# Side-chain substitutions in a thioredoxin minibinder

The target is thioredoxin from Mycoplasmopsis pulmonis.

Target sequence: METLLWKDAREKIKKGVNFVEFAAPWCPDCVMMKPVIEQVEQEIKNLNLPVNFYHVNADESGMFRKADAEVAVLRIPTHYIVKDGKQVFIGYEYFPKHILVEKIKELFK

Starting binder sequence: GEEEEIERLLRRHLSEEEREFIRKILGVYRKYHGRRISARRAERFLRPMKEQGFSERAKRVFLRILRRL

Co-folded model of the target and the binder:
Amino acid sequence: METLLWKDAREKIKKGVNFVEFAAPWCPDCVMMKPVIEQVEQEIKNLNLPVNFYHVNADESGMFRKADAEVAVLRIPTHYIVKDGKQVFIGYEYFPKHILVEKIKELFK
Amino acid sequence: GEEEEIERLLRRHLSEEEREFIRKILGVYRKYHGRRISARRAERFLRPMKEQGFSERAKRVFLRILRRL
């Protein structure tokens, strides 16, 4: 999972299906979820689905807990799925691997 | 001390994988949050631990250690 500054990630997610994980090193839930998201990424790769996975530091994004930000990073980790620049899913904190995999698979029918 | 007892609990009852997971979480709490965690907050790690295949013993030890923080 590639780590990007938000300014770079926001350009890359304009095309295709992208999964962006917003997290921070001070966040225990983020540390817990990291291996889960890595397993999601591997499973999606094993299915040959064309999905990019990015990690963005929530504090550096400038969007954490900002009501008027372009992405609602209200709690972390934030699991943000975007297709061709359009939000299709946003979730917070714990999600099981299989739920995240299914949400991605739905975008490919 | 308390630190030594925590390490003894980690070594005696858990696998290396279980120890590393718990150490990472403890490290985040020590570095960024001090020594307090609510029982409610600690409980939300239990389902992810189960899904990663951690033992019931590891979950009980985790809760005991976090309540001491």
């Amino acid at each position: 999972m590639e780590t990007l500054l938000w300014k770079d990630a926001r350009e890359k997610i304009k095309k295709g299906v992208n999964f962006v994980e917003f997290a921070a090193p001070w966040c225990p839930d983020c540390v817990m979820m990291k291996p889960v998201i890595e397993q999601v990424e591997q499973e999606i790769k094993n299915l040959n689905l064309p999905v990019n996975f990015y990690h963005v530091n929530a504090d550096e994004s400038g969007m954490f807990r900002k009501a008027d930000a372009e992405v609602a990073v209200l709690r972390i980790p934030t699991h943000y799925i975007v297709k061709d620049g359009k939000q299709v899913f946003i979730g917070y904190e714990y999600f099981p691997k299989h739920i995240l995999v299914e949400k991605i698979k739905e975008l490919f029918k | 001390g308390e630190e030594e007892e925590i390490e003894r609990l980690l070594r005696r009852h858990l696998s290396e994988e279980e120890r590393e997971f718990i150490r990472k979480i403890l490290g985040v709490y020590r570095k960024y949050h001090g020594r307090r965690i609510s029982a409610r907050r600690a409980e939300r790690f239990l389902r992810p631990m189960k899904e990663q295949g951690f033992s019931e013993r590891a979950k009980r030890v985790f809760l005991r250690i976090l309540r001491r923080l």

Every structure and every effect on binding described here is predicted by computation rather than measured.

## Mutant 1: V28->T

With V28->T in helix 2, the binder is predicted to bind worse than the starting design, which remains the template, the best design so far. Valine rests against target W26 and P28, whereas the mutant cannot be placed reliably. Threonine has nearly the same shape, so its polar hydroxyl is the likely liability.

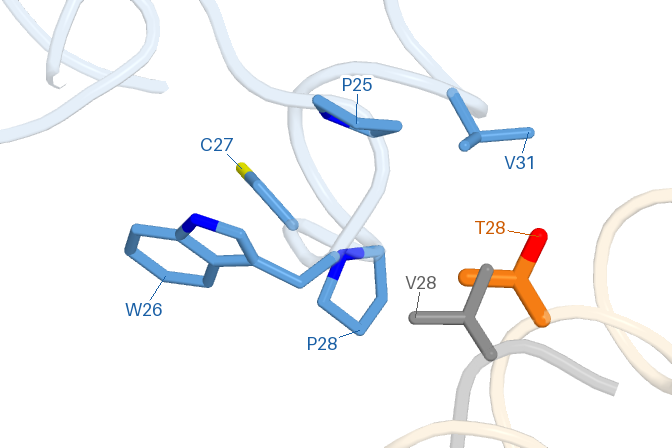
V28->T beside target W26 and P28, with the old side chain gray, the new one orange and target residues blue. Each close-up shows one of several predicted models, with close polar atoms joined by dashes; some don't hold up in repeat predictions, and the text doesn't count them.

## Mutant 2: R47->W

R47->W, in helix 3, comes out behind in the prediction and is dropped. The arginine has no lasting contact with the target, and the mutant's position is uncertain, so the contacts do not explain the loss.

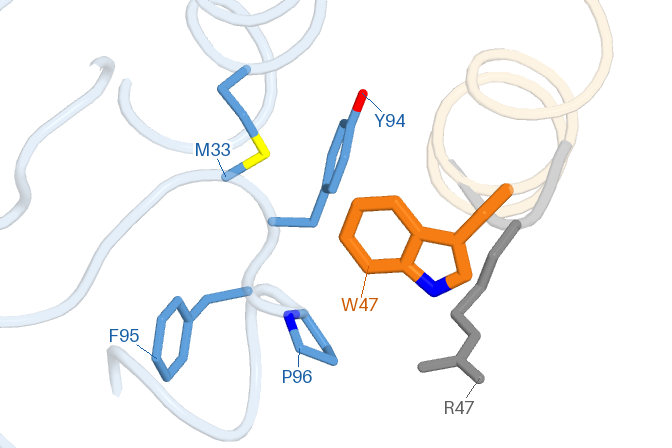
R47->W near target M33, Y94, F95 and P96.

## Mutant 3: K24->E + F45->Y + Q52->L

With K24->E + F45->Y + Q52->L, the modelled interface improves, and all three enter the template. In helix 3, Y45 keeps the ring's contacts with target P28 and M32 and adds a hydrogen bond to target D29. Where Q52 only grazed target M32 and P35, the nonpolar L52 settles against P35, V36 and Q39.

Position 24, in helix 2, stays at the fringe of target V31. Binder F21 also reaches target P35, while binder E51 loses its hydrogen bond to target Y94. The helix 3 substitutions plausibly supply the gain, but none is tested alone.

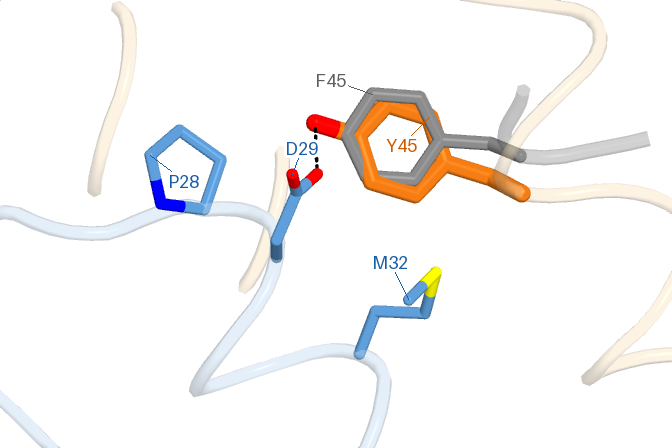
F45->Y with target P28, D29 and M32.

## Mutant 4: R47->E

R47->E leaves predicted binding about the same and is not kept. In this template R47 lies against target Y94, as does the glutamate, suggesting that charge matters little here. New contacts from binder I25 to target M32 and binder E51 to target P96 bring no clear benefit.

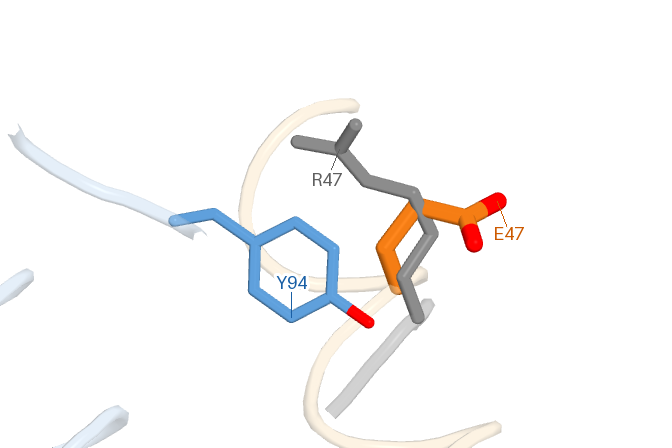
R47->E beside target Y94.

## Mutant 5: V28->F + Y29->E + Y32->M

The helix 2 combination V28->F + Y29->E + Y32->M is predicted to bind far worse and is discarded. The original residues together cover target P25, W26, P28 and V31, and the mutant has no dependable binding mode. Crowding at 28, charge at 29 or loss of the ring at 32 could each disturb this nonpolar fit.

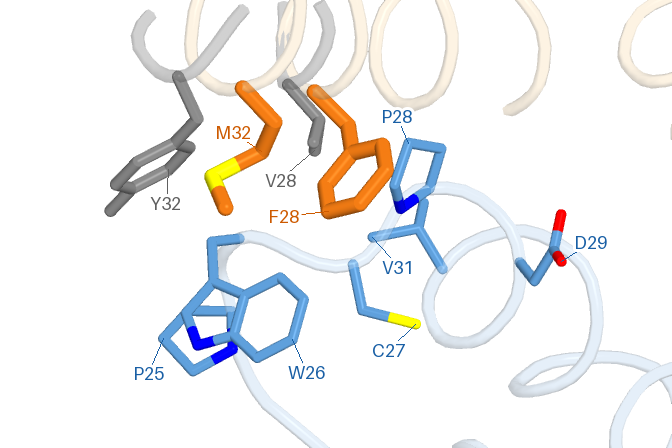
V28->F + Y32->M laid onto the template's pose, near target P25, W26 and P28.

## Mutant 6: V28->N

V28->N falls far behind in the prediction, so valine stays. It contacts target W26, P28 and V31, while the asparagine mutant yields no trustworthy complex. As with threonine, a polar group probably pays to shed water beside a surface that offers little hydrogen bonding in return.

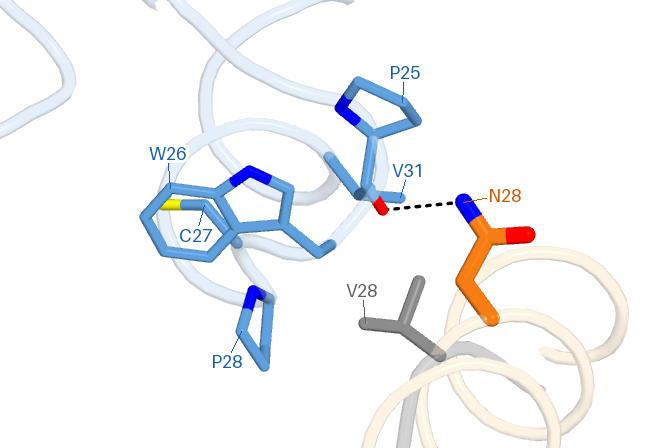
V28->N with target W26, P28 and V31.

## Mutant 7: P48->Q

The modelled interface deteriorates with P48->Q in helix 3, and proline is retained. Its compact ring sits against target M32 and Y94. A longer, polar glutamine may suit that spot poorly or alter the helix's shape, but the mutant's placement is too uncertain to tell.

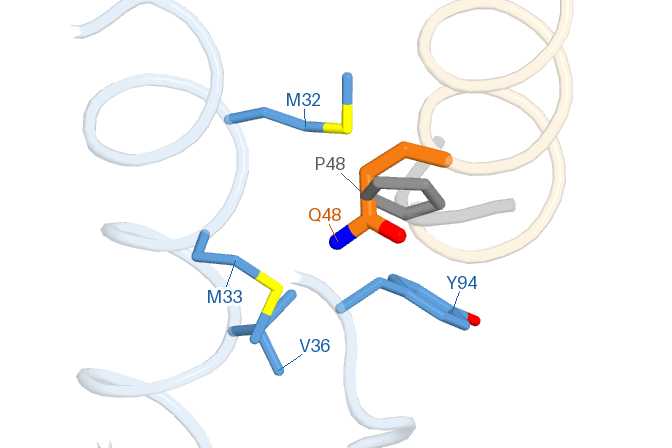
P48->Q among target M32, M33, V36 and Y94.

## Mutant 8: E51->W

E51->W, in helix 3, comes out about level in the prediction and is not adopted. Glutamate only skims the target, whereas tryptophan lies against target M33, Y94, F95 and P96. Binder E24 gains contact with target V31 and a salt bridge to K34, and binder I25 reaches target M32, but binder Y45 loses its hydrogen bond to target D29. A broader interface is not necessarily a better one.

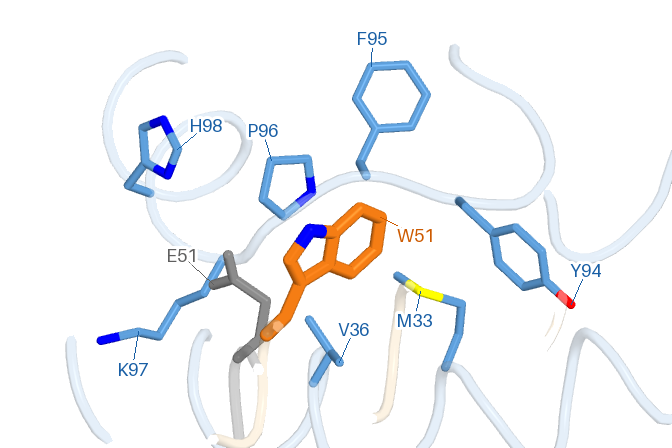
E51->W with target M33, Y94, F95 and P96.

## Mutant 9: R47->F

R47->F is predicted to bind far worse, and the template stands. Arginine leans on target Y94, but no reliable arrangement emerges with phenylalanine. Since tryptophan also fares badly and glutamate is tolerated, this position seems to prefer a flexible, charged side chain to an aromatic one.

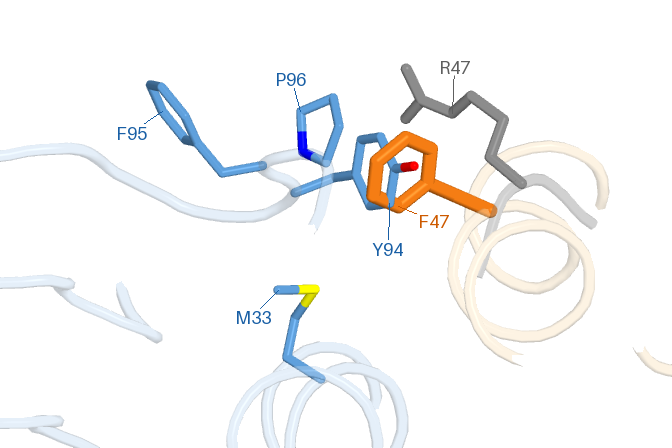
R47->F laid onto the template's pose, near target M33 and Y94.

## Mutant 10: E24->L

E24->L comes out behind in the prediction and is set aside. Glutamate only brushes target V31, and the mutant's docking is unresolved, so the contacts give no explanation. A charged residue may simply suit the edge of the interface better.

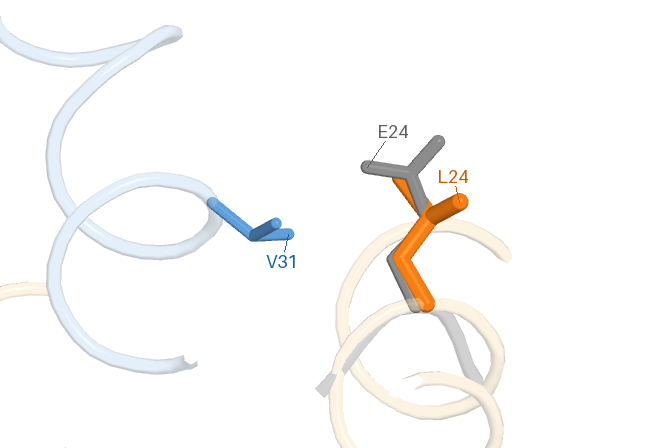
E24->L beside target V31.

## Mutant 11: E24->V + Y32->F + P48->L

With E24->V + Y32->F + P48->L, the modelled interface deteriorates sharply, and none is kept. In the template, E24 borders target V31, Y32 covers target P25 and W26, and P48 meets target M32 and Y94. The mutant cannot be positioned with confidence. Earlier losses at 24 and 48 make those sites suspects, without clearing 32.

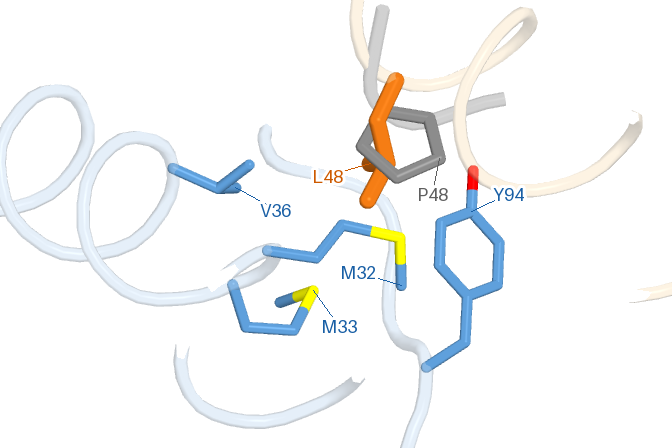
P48->L among target M32, M33, V36 and Y94.

## Mutant 12: F21->L

F21->L, in helix 2, is predicted to bind far better and becomes the template. Leucine keeps phenylalanine's contacts with target M32 and P35 and adds V31. Binder I25 and M49 now reach target M32, and binder E24 gains contact with target V31 as binder V28 loses it. The smaller, still nonpolar side chain probably lets both helices seat more closely around target M32.

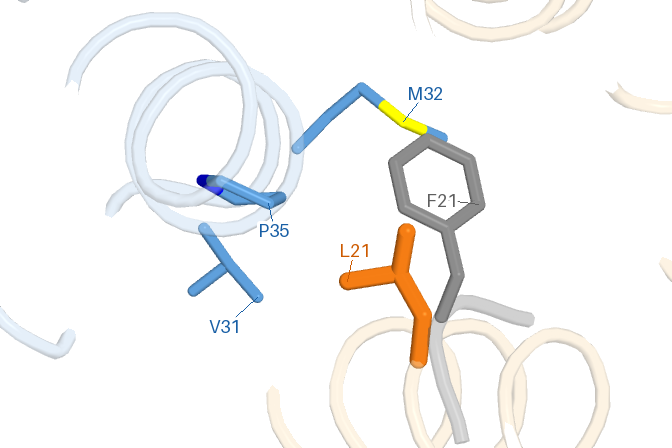
F21->L with target V31, M32 and P35.

## Mutant 13: Y29->F + R44->D + P48->M

Y29->F + R44->D + P48->M comes out far behind in the prediction and is rejected. F29 preserves the contact with target P28, and M48 adds target M33 to proline's partners. In helix 3, however, D44 forfeits arginine's salt bridges to target D29 and E93 and merely grazes Y94.

New interactions from binder H33 to target P28 and binder R41 to target D29 do not compensate. Placing an acid near acidic partners is a likely cause, although R44->D is not tested alone.

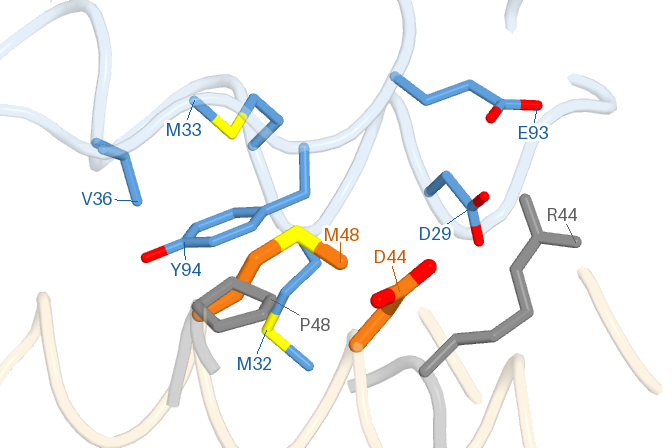
R44->D + P48->M with target D29, M32, E93 and Y94.

## Mutant 14: I37->P

Predicted binding is essentially unchanged by I37->P, and isoleucine stays. Neither residue makes steady contact with the target from this loop, which apparently tolerates proline's rigidity. A salt bridge appears between binder R41 and target D29 without evident advantage.

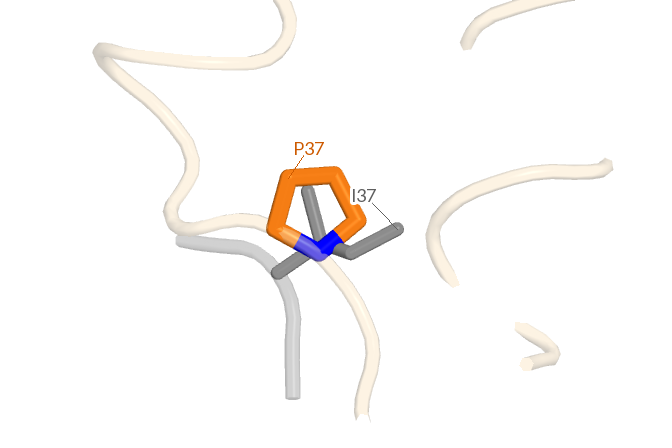
I37->P, with no target residue close enough to be drawn.

## Mutant 15: Y32->N

Y32->N is predicted to bind worse and is not carried forward. Both residues touch target W26, and binder H33 gains contact with target P28. The small, polar amide presumably covers the tryptophan less effectively than a broad aromatic ring does.

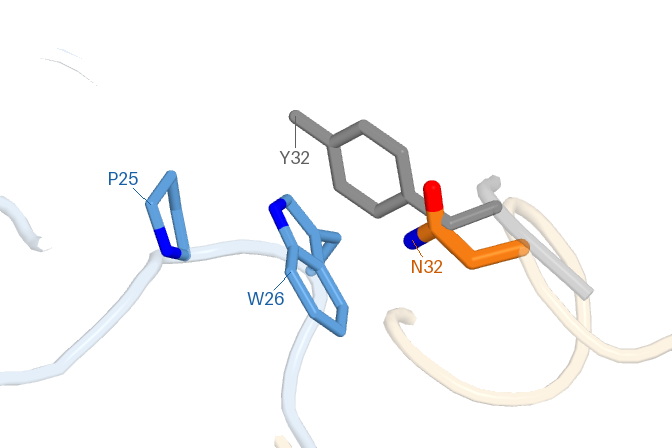
Y32->N beside target P25 and W26.

## Mutant 16: V28->I

V28->I roughly ties with the template in the prediction, so valine remains. Isoleucine keeps the contacts with target W26 and P28 and extends to V31. Its tolerance, set against the losses with threonine and asparagine, supports a preference for modestly sized nonpolar residues.

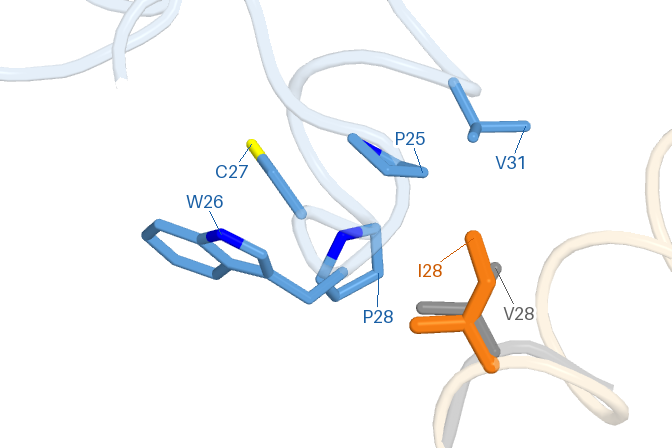
V28->I with target W26, P28 and V31.

## Mutant 17: I25->M + V28->Y + Y45->I

The modelled interface deteriorates greatly with I25->M + V28->Y + Y45->I, leaving the template unchanged. There, I25 meets target V31 and M32, V28 meets target W26 and P28, and Y45 spans target P28, D29 and M32, hydrogen bonding to D29. The mutant has no convincing placement. An aromatic residue at 28 may be too bulky, as in mutant 5, but both cases include other substitutions.

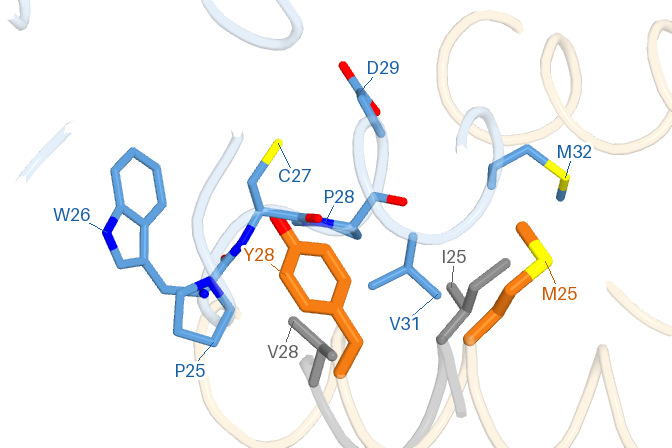
I25->M + V28->Y laid onto the template's pose, near target W26, P28, V31 and M32.

## Mutant 18: E51->D

E51->D makes little difference to predicted binding and is not retained. Both acids hydrogen bond to target Y94 and the backbone of K97, which may explain the tie. The shorter aspartate trades nonpolar contact with target Y94 for V36 and bonds to K97 through its own backbone, while binder R41 pairs with target D29.

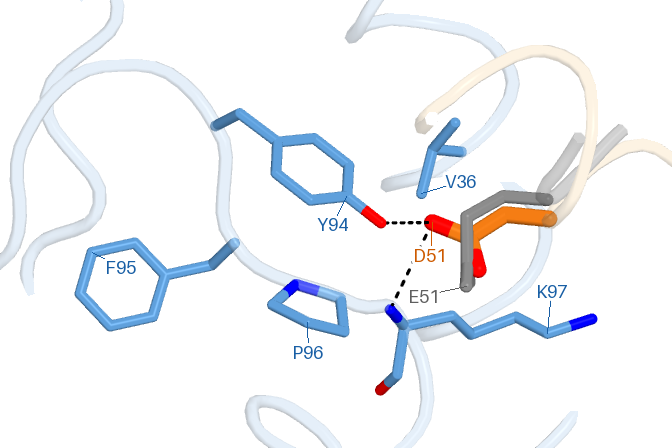
E51->D with target V36, Y94 and K97.

## Mutant 19: I25->L

I25->L, in helix 2, comes out ahead in the prediction and joins the template. Leucine keeps the contact with target M32 and exchanges V31 for P28. The two side chains have the same size, so the shifted branch point probably gives a better fit. The gain comes even though binder Y45 loses its hydrogen bond to target D29.

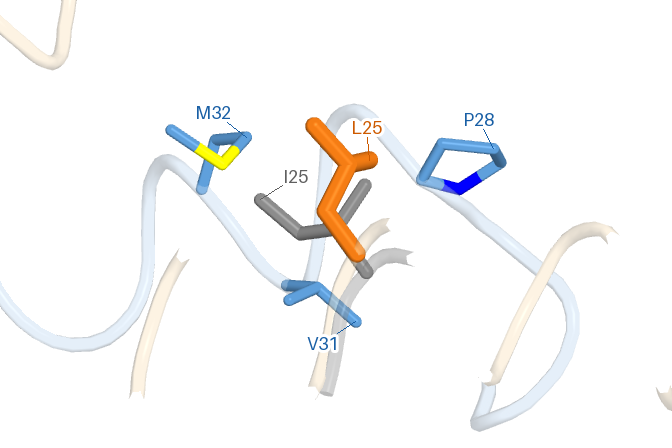
I25->L with target P28, V31 and M32.

## What the predictions favor

Mutant 19 is the best design overall. It carries F21->L + K24->E + I25->L + F45->Y + Q52->L, has a confidently modelled interface and is predicted to bind far better than the starting design.

Final binder sequence: GEEEEIERLLRRHLSEEERELIRELLGVYRKYHGRRISARRAERYLRPMKELGFSERAKRVFLRILRRL

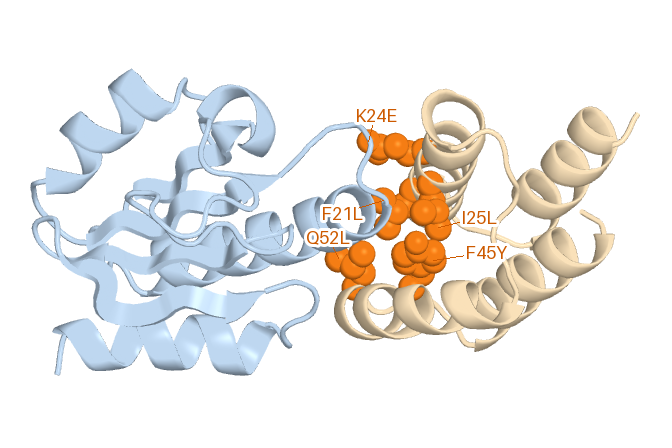
The final complex, with the target pale blue, the binder pale orange and side chains that differ from the start as orange spheres.

The predictions favor close nonpolar coverage of target W26, P28, V31, M32 and P35. On binder helix 2, this means leucine at 21 and 25, valine or isoleucine at 28, and tyrosine at 32. Binder Y29 and H33 complete that face, the latter hydrogen bonding to the backbone of target W26.

On helix 3, the favored design surrounds target M32 with Y45, P48 and M49, and sets L52 against target P35 and V36. Polar interactions flank this patch: binder R44 forms salt bridges with target D29 and E93, and an acid at 51 hydrogen bonds to target Y94 and K97, although that position also tolerates tryptophan in an earlier template.

The predictions disfavor polar residues at binder position 28, aromatics at 47, leucine at 24, asparagine at 32 and glutamine at 48. Large rings at 28 and an acid at 44 also look unfavorable, but only on the evidence of combined substitutions. The single substitutions that improve predicted binding both reshape a side chain that is already nonpolar and already at the interface.